An antibody Fv against Cas2 from Endozoicomonadaceae

The starting design is an antibody Fv that sits across a helical face of the CRISPR-associated endoribonuclease Cas2 and holds the target's C-terminal tail between its heavy chain (HC) and light chain (LC). All structures and binding outcomes here come from computation, not measurement.

Target: MGTRDEMLAAYDVTNNKNRNKLVDQLKDLGLVPIQKSVMWGYLSKAEQSAVMRIYEELLEKTDRAFLIRANLTKQLNKFAGTVPTDIKEPQAYDIL

Starting design: VH: EVQLQQSGAELVKPGASVKLSCKASGYTFNIRIIYWVKQRPGQGPEWIGEIFPDRGVTKFNEKFKSKATLTVDKSSSTAYIQLSSLTSEDSAVYYCSSMAFGSYSDKAYGYWGQGTTLTVSS VL: DVVMTQTPKFLLVSAGDRVTITCKASQSVISLLAWYQQKPGQSPKLLIYYGSNRATGVPDRFTGSGYGTDFTFTISAVQAEDLAVYFCQQGFGESLTFGGGTKLEIK

Numbering runs sequentially along each chain, not by an antibody scheme. Binder residues are marked HC or LC, and unmarked residues are the target's.

CDR-H1 lies against Gln25, Asp28 and Leu29, while CDR-H2 covers Met1 and the helix running through Ala46 to Arg53. The tail, Tyr93 to Leu96, meets loops and framework from both chains. Each variant is made from the best design so far, the incumbent, and compared with it.

What does HC p.Ile33Phe / LC p.Tyr50Arg do to the starting design? Predicted affinity falls sharply. HC Ile33 in CDR-H1 packs on Met1, and LC Tyr50 in CDR-L2 makes a backbone hydrogen bond with Tyr93. The variant has no reliable pose, so the added bulk and the added charge cannot be judged separately.

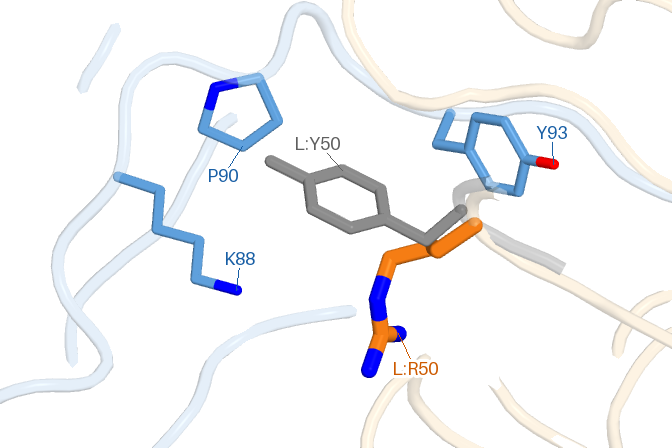
LC p.Tyr50Arg is overlaid on the earlier pose near Lys88, Pro90 and Tyr93, with the old side chain gray, the new one orange and target residues blue. Only one of the repeated predictions is pictured each time, with dashes for its possible hydrogen bonds; the description keeps to bonds found in a majority of the models.

How does HC p.Thr58Ala, in CDR-H2, fare? By the model, it is far less likely to bind. HC Thr58 only grazes Met1, yet with alanine the Fv cannot be placed with confidence. The contacts do not explain this, though threonine may support the loop's shape.

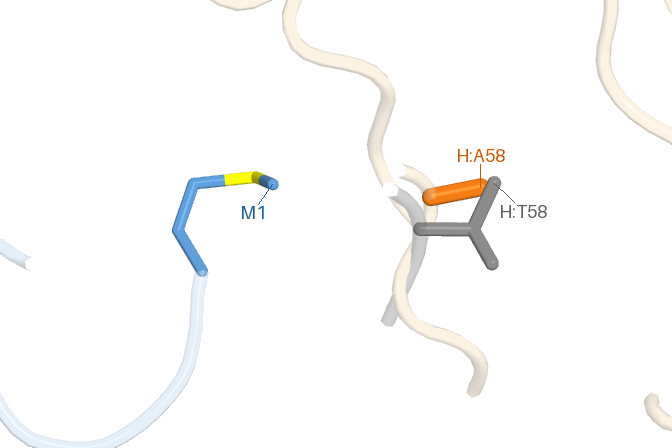
HC p.Thr58Ala is shown with Met1.

What follows from HC p.Phe101Arg / LC p.Leu96Ile? The pair is predicted to improve binding and becomes the incumbent. In CDR-H3, HC Phe101 packs on Tyr93. The arginine instead forms a salt bridge with Glu47 and hydrogen bonds to the backbone of Leu29 and Tyr42, although it also lies against the like-charged Arg4. In CDR-L3, LC Ile96 keeps the packing on the target's Leu96 but not on Asp94. The new polar contacts are a plausible source of the gain, but neither substitution is tested alone.

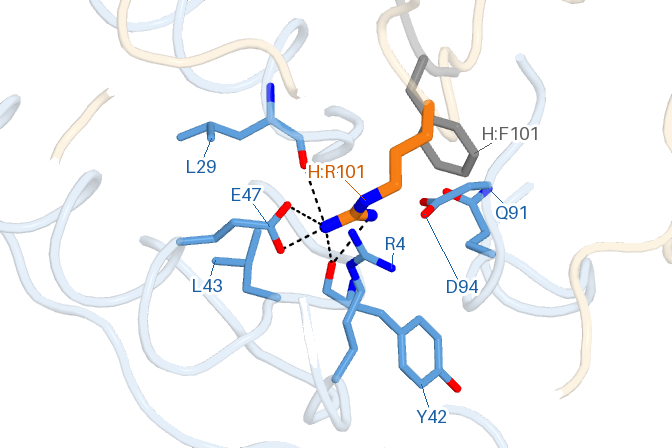
HC p.Phe101Arg is shown with Arg4, Leu29, Tyr42, Glu47 and Asp94.

What is the effect of HC p.Thr28Gln / HC p.Arg101Tyr? Predicted affinity falls. HC Tyr101 packs on Leu29 and Gly30 but lacks the arginine's salt bridge and hydrogen bonds. In CDR-H1, HC Gln28 trades a faint contact with Gln25 for one with Asp28. LC Ile30 and LC Ile96 gain packing on Pro90 and Asp94, respectively. The result fits a preference for a positive hydrogen-bond donor at HC 101, without isolating it.

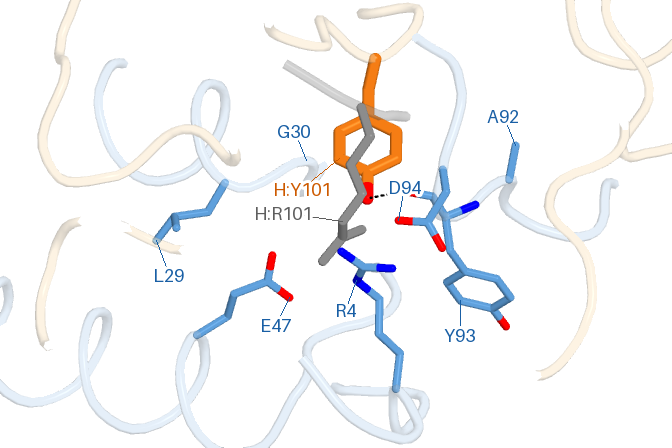
HC p.Arg101Tyr is shown with Arg4, Leu29, Gly30 and Glu47.

What happens with HC p.Tyr35Trp, in CDR-H1? It is predicted to impair binding severely. HC Tyr35 hydrogen bonds to Asp94 and packs on Asp94 and Leu96, whereas tryptophan yields no dependable pose. The larger ring probably cannot reproduce that fit against the tail.

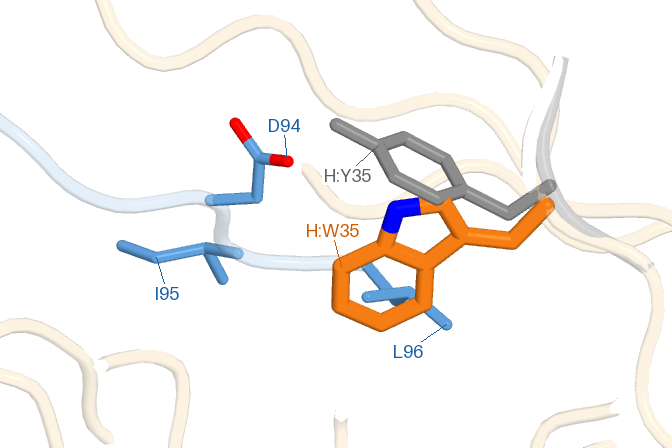
HC p.Tyr35Trp is overlaid on the earlier pose beside Asp94, Ile95 and Leu96.

Where does HC p.Arg55Tyr / LC p.Phe92Met lead? The model makes this variant much less likely to bind. In CDR-H2, tyrosine removes a like-charge pairing with Arg53, hydrogen bonds to that residue and packs on it, Ala46 and Ser49. However, HC Glu50 loses its hydrogen bond to Met1, and HC Asp54 its packing on Ala50. In CDR-L3, the light touch of LC Phe92 on Tyr93 gives way to no stable contact. The losses may outweigh the local gains, and either substitution could be responsible.

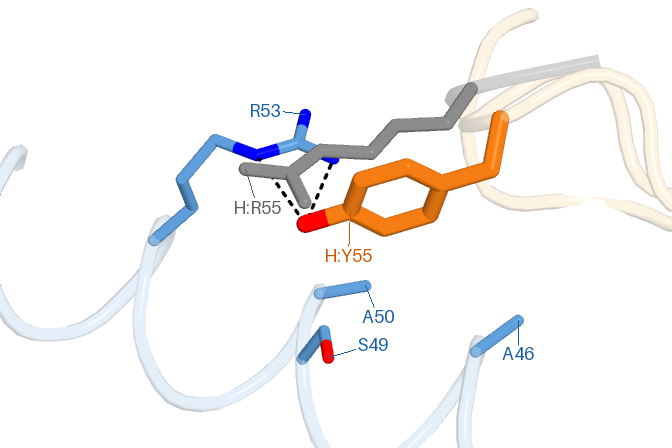
HC p.Arg55Tyr is shown with Ala46, Ser49, Ala50 and Arg53.

What about HC p.Arg32Tyr, in CDR-H1? Predicted affinity drops steeply. HC Arg32 packs on Asp28 and forms a salt bridge with it, and the tyrosine variant finds no convincing pose. A rigid, neutral ring seems a poor replacement for a flexible cation beside this carboxylate.

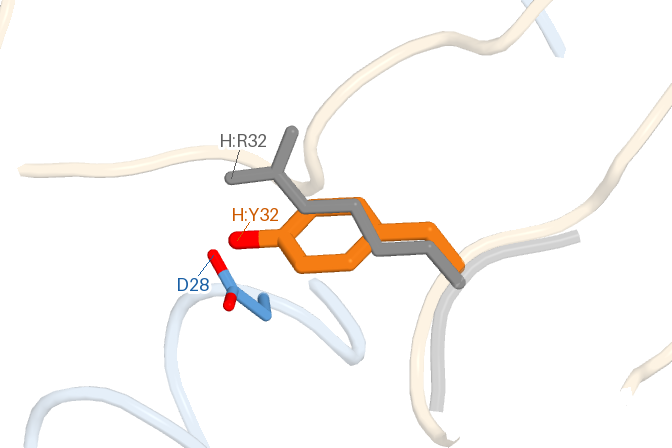
HC p.Arg32Tyr is overlaid on the earlier pose beside Asp28.

How does HC p.Ala100Gly, in CDR-H3, compare? Predicted affinity rises, and this variant takes over as the incumbent. HC Ala100 packs on Asp28, whereas glycine only brushes Lys27 and Asp28. The gains appear elsewhere: HC Thr28 packs on and hydrogen bonds to Gln25, and HC Arg101 adds a hydrogen bond to the Gln91 backbone, although HC Tyr104 leaves Asp86. Removing the methyl group may give the loop room or flexibility to settle better.

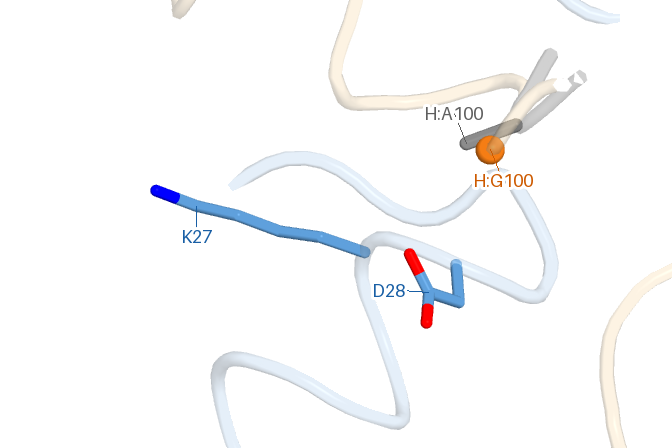
HC p.Ala100Gly is shown with Lys27 and Asp28.

What does HC p.Gly100Glu do at the same position? It is far less likely to bind, by the model, and has no reliable pose. Glutamate would put bulk and negative charge next to Asp28, where glycine makes little contact. Since glycine also outperforms alanine, tight space or backbone freedom probably matters, with repulsion as an added cost.

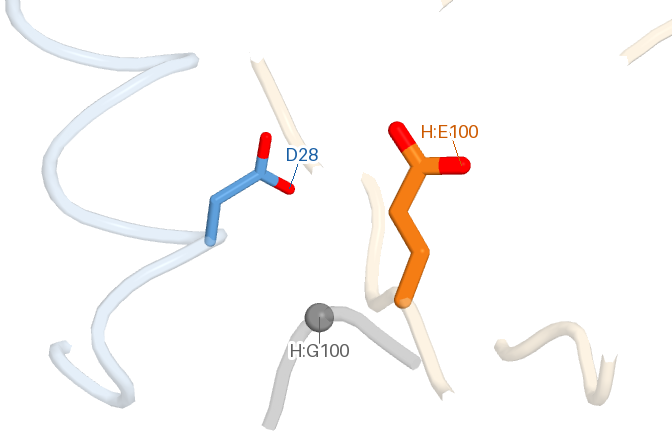
HC p.Gly100Glu is overlaid on the earlier pose beside Asp28.

How does the design respond to HC p.Phe52Tyr, in CDR-H2? Predicted binding is greatly impaired. HC Phe52 nestles among Met1, Leu29, Ala46, Glu47 and Ala50, and adding a hydroxyl leaves the complex without a trustworthy pose. This largely nonpolar patch may offer neither room nor a hydrogen-bond partner for it.

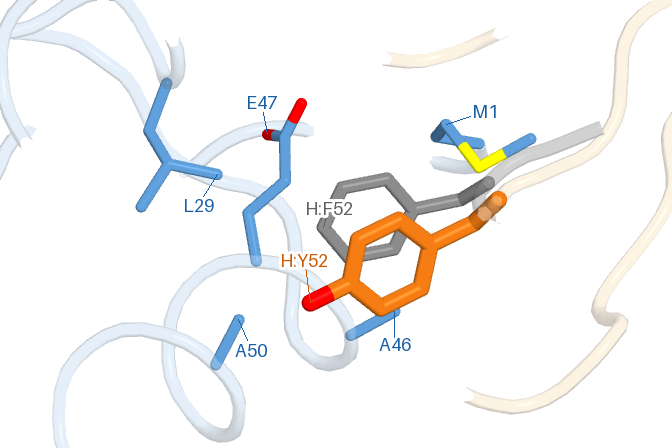
HC p.Phe52Tyr is overlaid on the earlier pose among Met1, Leu29, Ala46, Glu47 and Ala50.

What comes of HC p.Glu50Tyr, also in CDR-H2? The variant is less likely to bind, by the model. Tyrosine still packs on Met1 and removes a negative charge near Asp94, but it gives up the hydrogen bond to the Met1 backbone. HC Lys59 also loses its packing on Met1, and HC Arg101 a salt bridge it makes with Asp94 in the incumbent. The glutamate's polar contact appears to be worth the nearby repulsion.

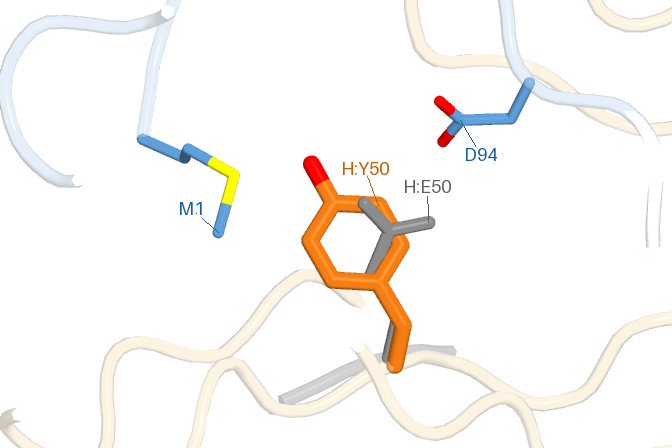
HC p.Glu50Tyr is shown with Met1 and Asp94.

What does HC p.Ser97Met / HC p.Gly102Lys, in CDR-H3, bring? Predicted affinity falls a long way. HC Ser97 lies at the edge of Leu96, and HC Gly102 makes a backbone-to-backbone hydrogen bond with Lys27. With both enlarged, no clear pose emerges. Crowding at either site is plausible, as is repulsion between the new lysine and Lys27.

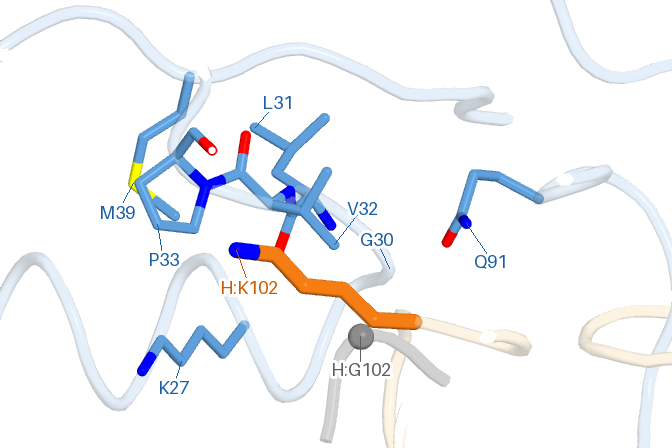
HC p.Gly102Lys is overlaid on the earlier pose near Lys27, Gly30, Leu31, Val32 and Gln91.

How does HC p.Tyr109Asn / LC p.Ile96Trp turn out? The pair is predicted to impair binding heavily, and its placement is uncertain. HC Tyr109 in CDR-H3 only skims Asp24 and Asp28, while LC Ile96 packs on the target's Leu96. Tryptophan may overfill the space for the tail, but losing the HC ring could matter too.

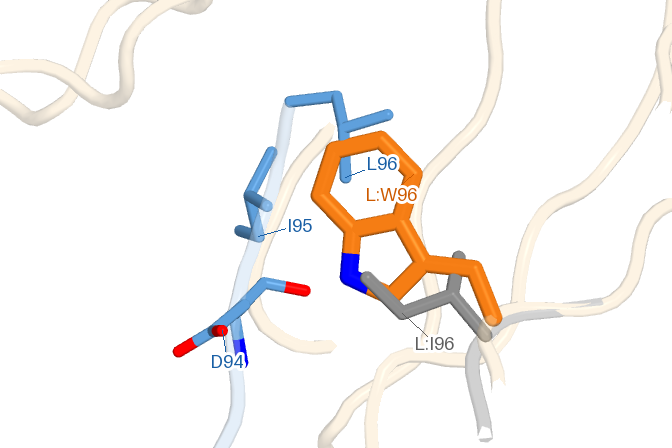
LC p.Ile96Trp is overlaid on the earlier pose beside Asp94, Ile95 and Leu96.

What is the result of HC p.Tyr27Lys / HC p.Asp106Lys? By the model, binding becomes much less likely. HC Tyr27 in CDR-H1 has only a glancing contact with Asp28, as does HC Asp106 in CDR-H3 with Lys27. The variant gives no credible pose, which such weak contacts do little to explain. Repulsion from Lys27 or altered loop shape may contribute.

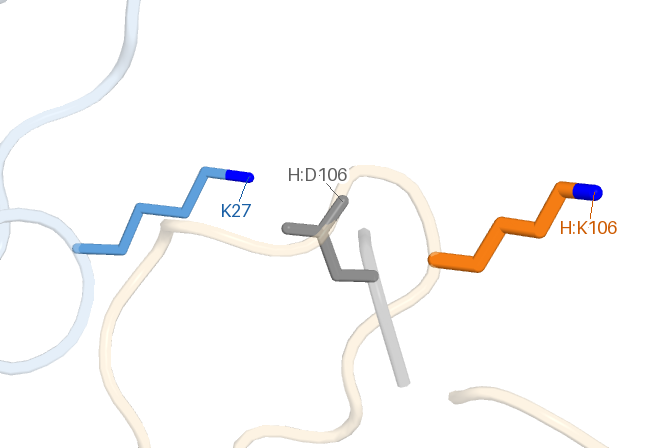
HC p.Asp106Lys is overlaid on the earlier pose beside Lys27.

What changes with HC p.Arg32His? Predicted affinity falls markedly. In this incumbent HC Arg32 packs on Asp28, whereas histidine keeps no steady contact and the Fv shifts. HC Thr28 loses its hold on Gln25, and HC Ile31 its packing on Leu29. Taken with the tyrosine variant, this suggests that arginine's reach or charge helps seat CDR-H1.

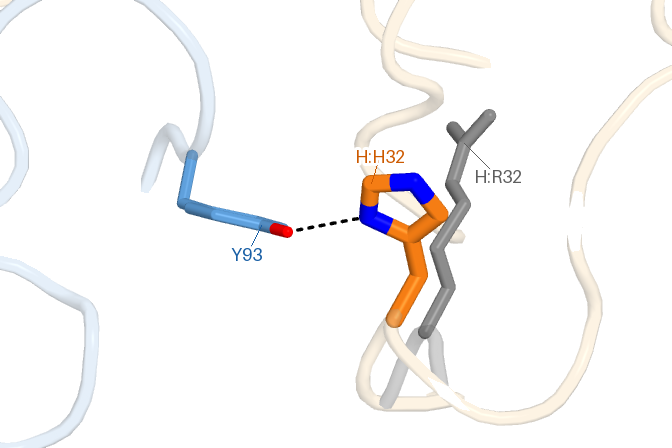
HC p.Arg32His is shown near Tyr93, with the old binder overlaid on the new pose.

How does HC p.Tyr35Phe perform? It is predicted to impair binding strongly and leaves the pose unresolved. Phenylalanine retains the ring that packs on Asp94 and Leu96 but lacks the hydroxyl that bonds to Asp94. Since tryptophan also fares badly, the site seems to need a donor exactly where tyrosine puts one.

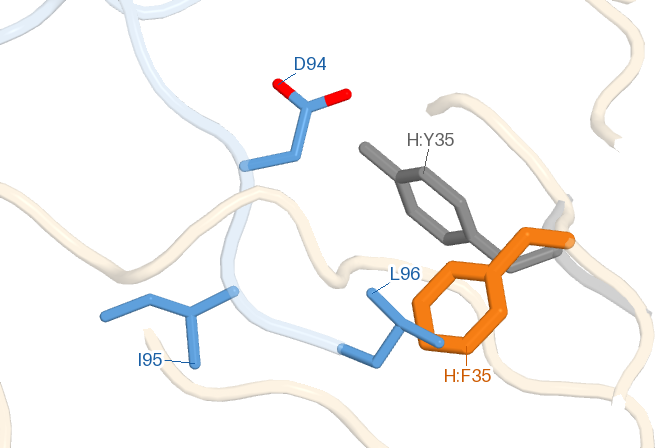
HC p.Tyr35Phe is overlaid on the earlier pose beside Asp94, Ile95 and Leu96.

What does HC p.Tyr104Lys, in CDR-H3, do? Predicted affinity declines. HC Tyr104 packs on Ile95 and hydrogen bonds to its backbone, while lysine finds no lasting partner. The contacts of HC Thr28 with Gln25 and the salt bridge from HC Arg101 to Asp94 also disappear. The tyrosine may help hold the tail in place.

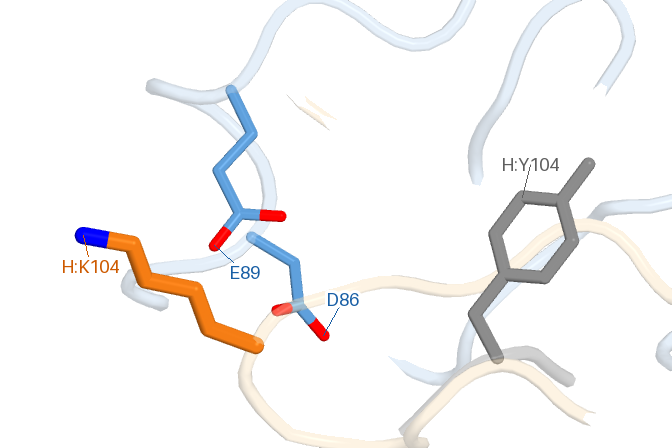
HC p.Tyr104Lys is shown near Asp86 and Glu89, with the old binder overlaid on the new pose.

The best design overall carries HC p.Ala100Gly / HC p.Phe101Arg / LC p.Leu96Ile. By the model it is far more likely to bind than the starting design, and its interface is predicted with confidence.

Final design: VH: EVQLQQSGAELVKPGASVKLSCKASGYTFNIRIIYWVKQRPGQGPEWIGEIFPDRGVTKFNEKFKSKATLTVDKSSSTAYIQLSSLTSEDSAVYYCSSMGRGSYSDKAYGYWGQGTTLTVSS VL: DVVMTQTPKFLLVSAGDRVTITCKASQSVISLLAWYQQKPGQSPKLLIYYGSNRATGVPDRFTGSGYGTDFTFTISAVQAEDLAVYFCQQGFGESITFGGGTKLEIK

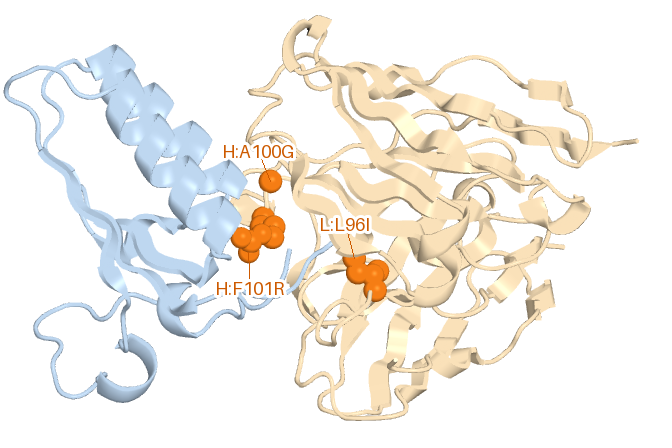
The whole final complex has the target in pale blue, the binder in pale orange and the side chains that differ from the start as orange spheres.

The predictions favor a binder that holds the target's tail, its N-terminus and the helices around Asp28 and Ala50 together. At the tail, they favor tyrosine at HC 35 to bond with Asp94 and at HC 104 to cover Ile95. In the modelled complex, HC Trp112, LC Tyr36 and LC Gln89 bond to the tail's backbone, and the aliphatic LC Ile96 meets its last residue.

Near Met1 and Ala50, they favor the unsubstituted ring of HC Phe52 and the hydrogen-bonding HC Glu50, with threonine retained at HC 58. Beside Asp28, they favor arginine at HC 32 and glycine at HC 100. Both designs that improve on the start have arginine at HC 101, which in the final one bridges Glu47 and Asp94 and bonds to the target's backbone, though its contribution is never isolated.

The predictions argue against bulk or negative charge at HC 100, a hydroxyl on the HC 52 ring, rings at HC 32 and other aromatics at HC 35. They also give no support for trading hydrogen bonds away to relieve a like-charge pairing, or for assuming that a residue with little target contact is free to change.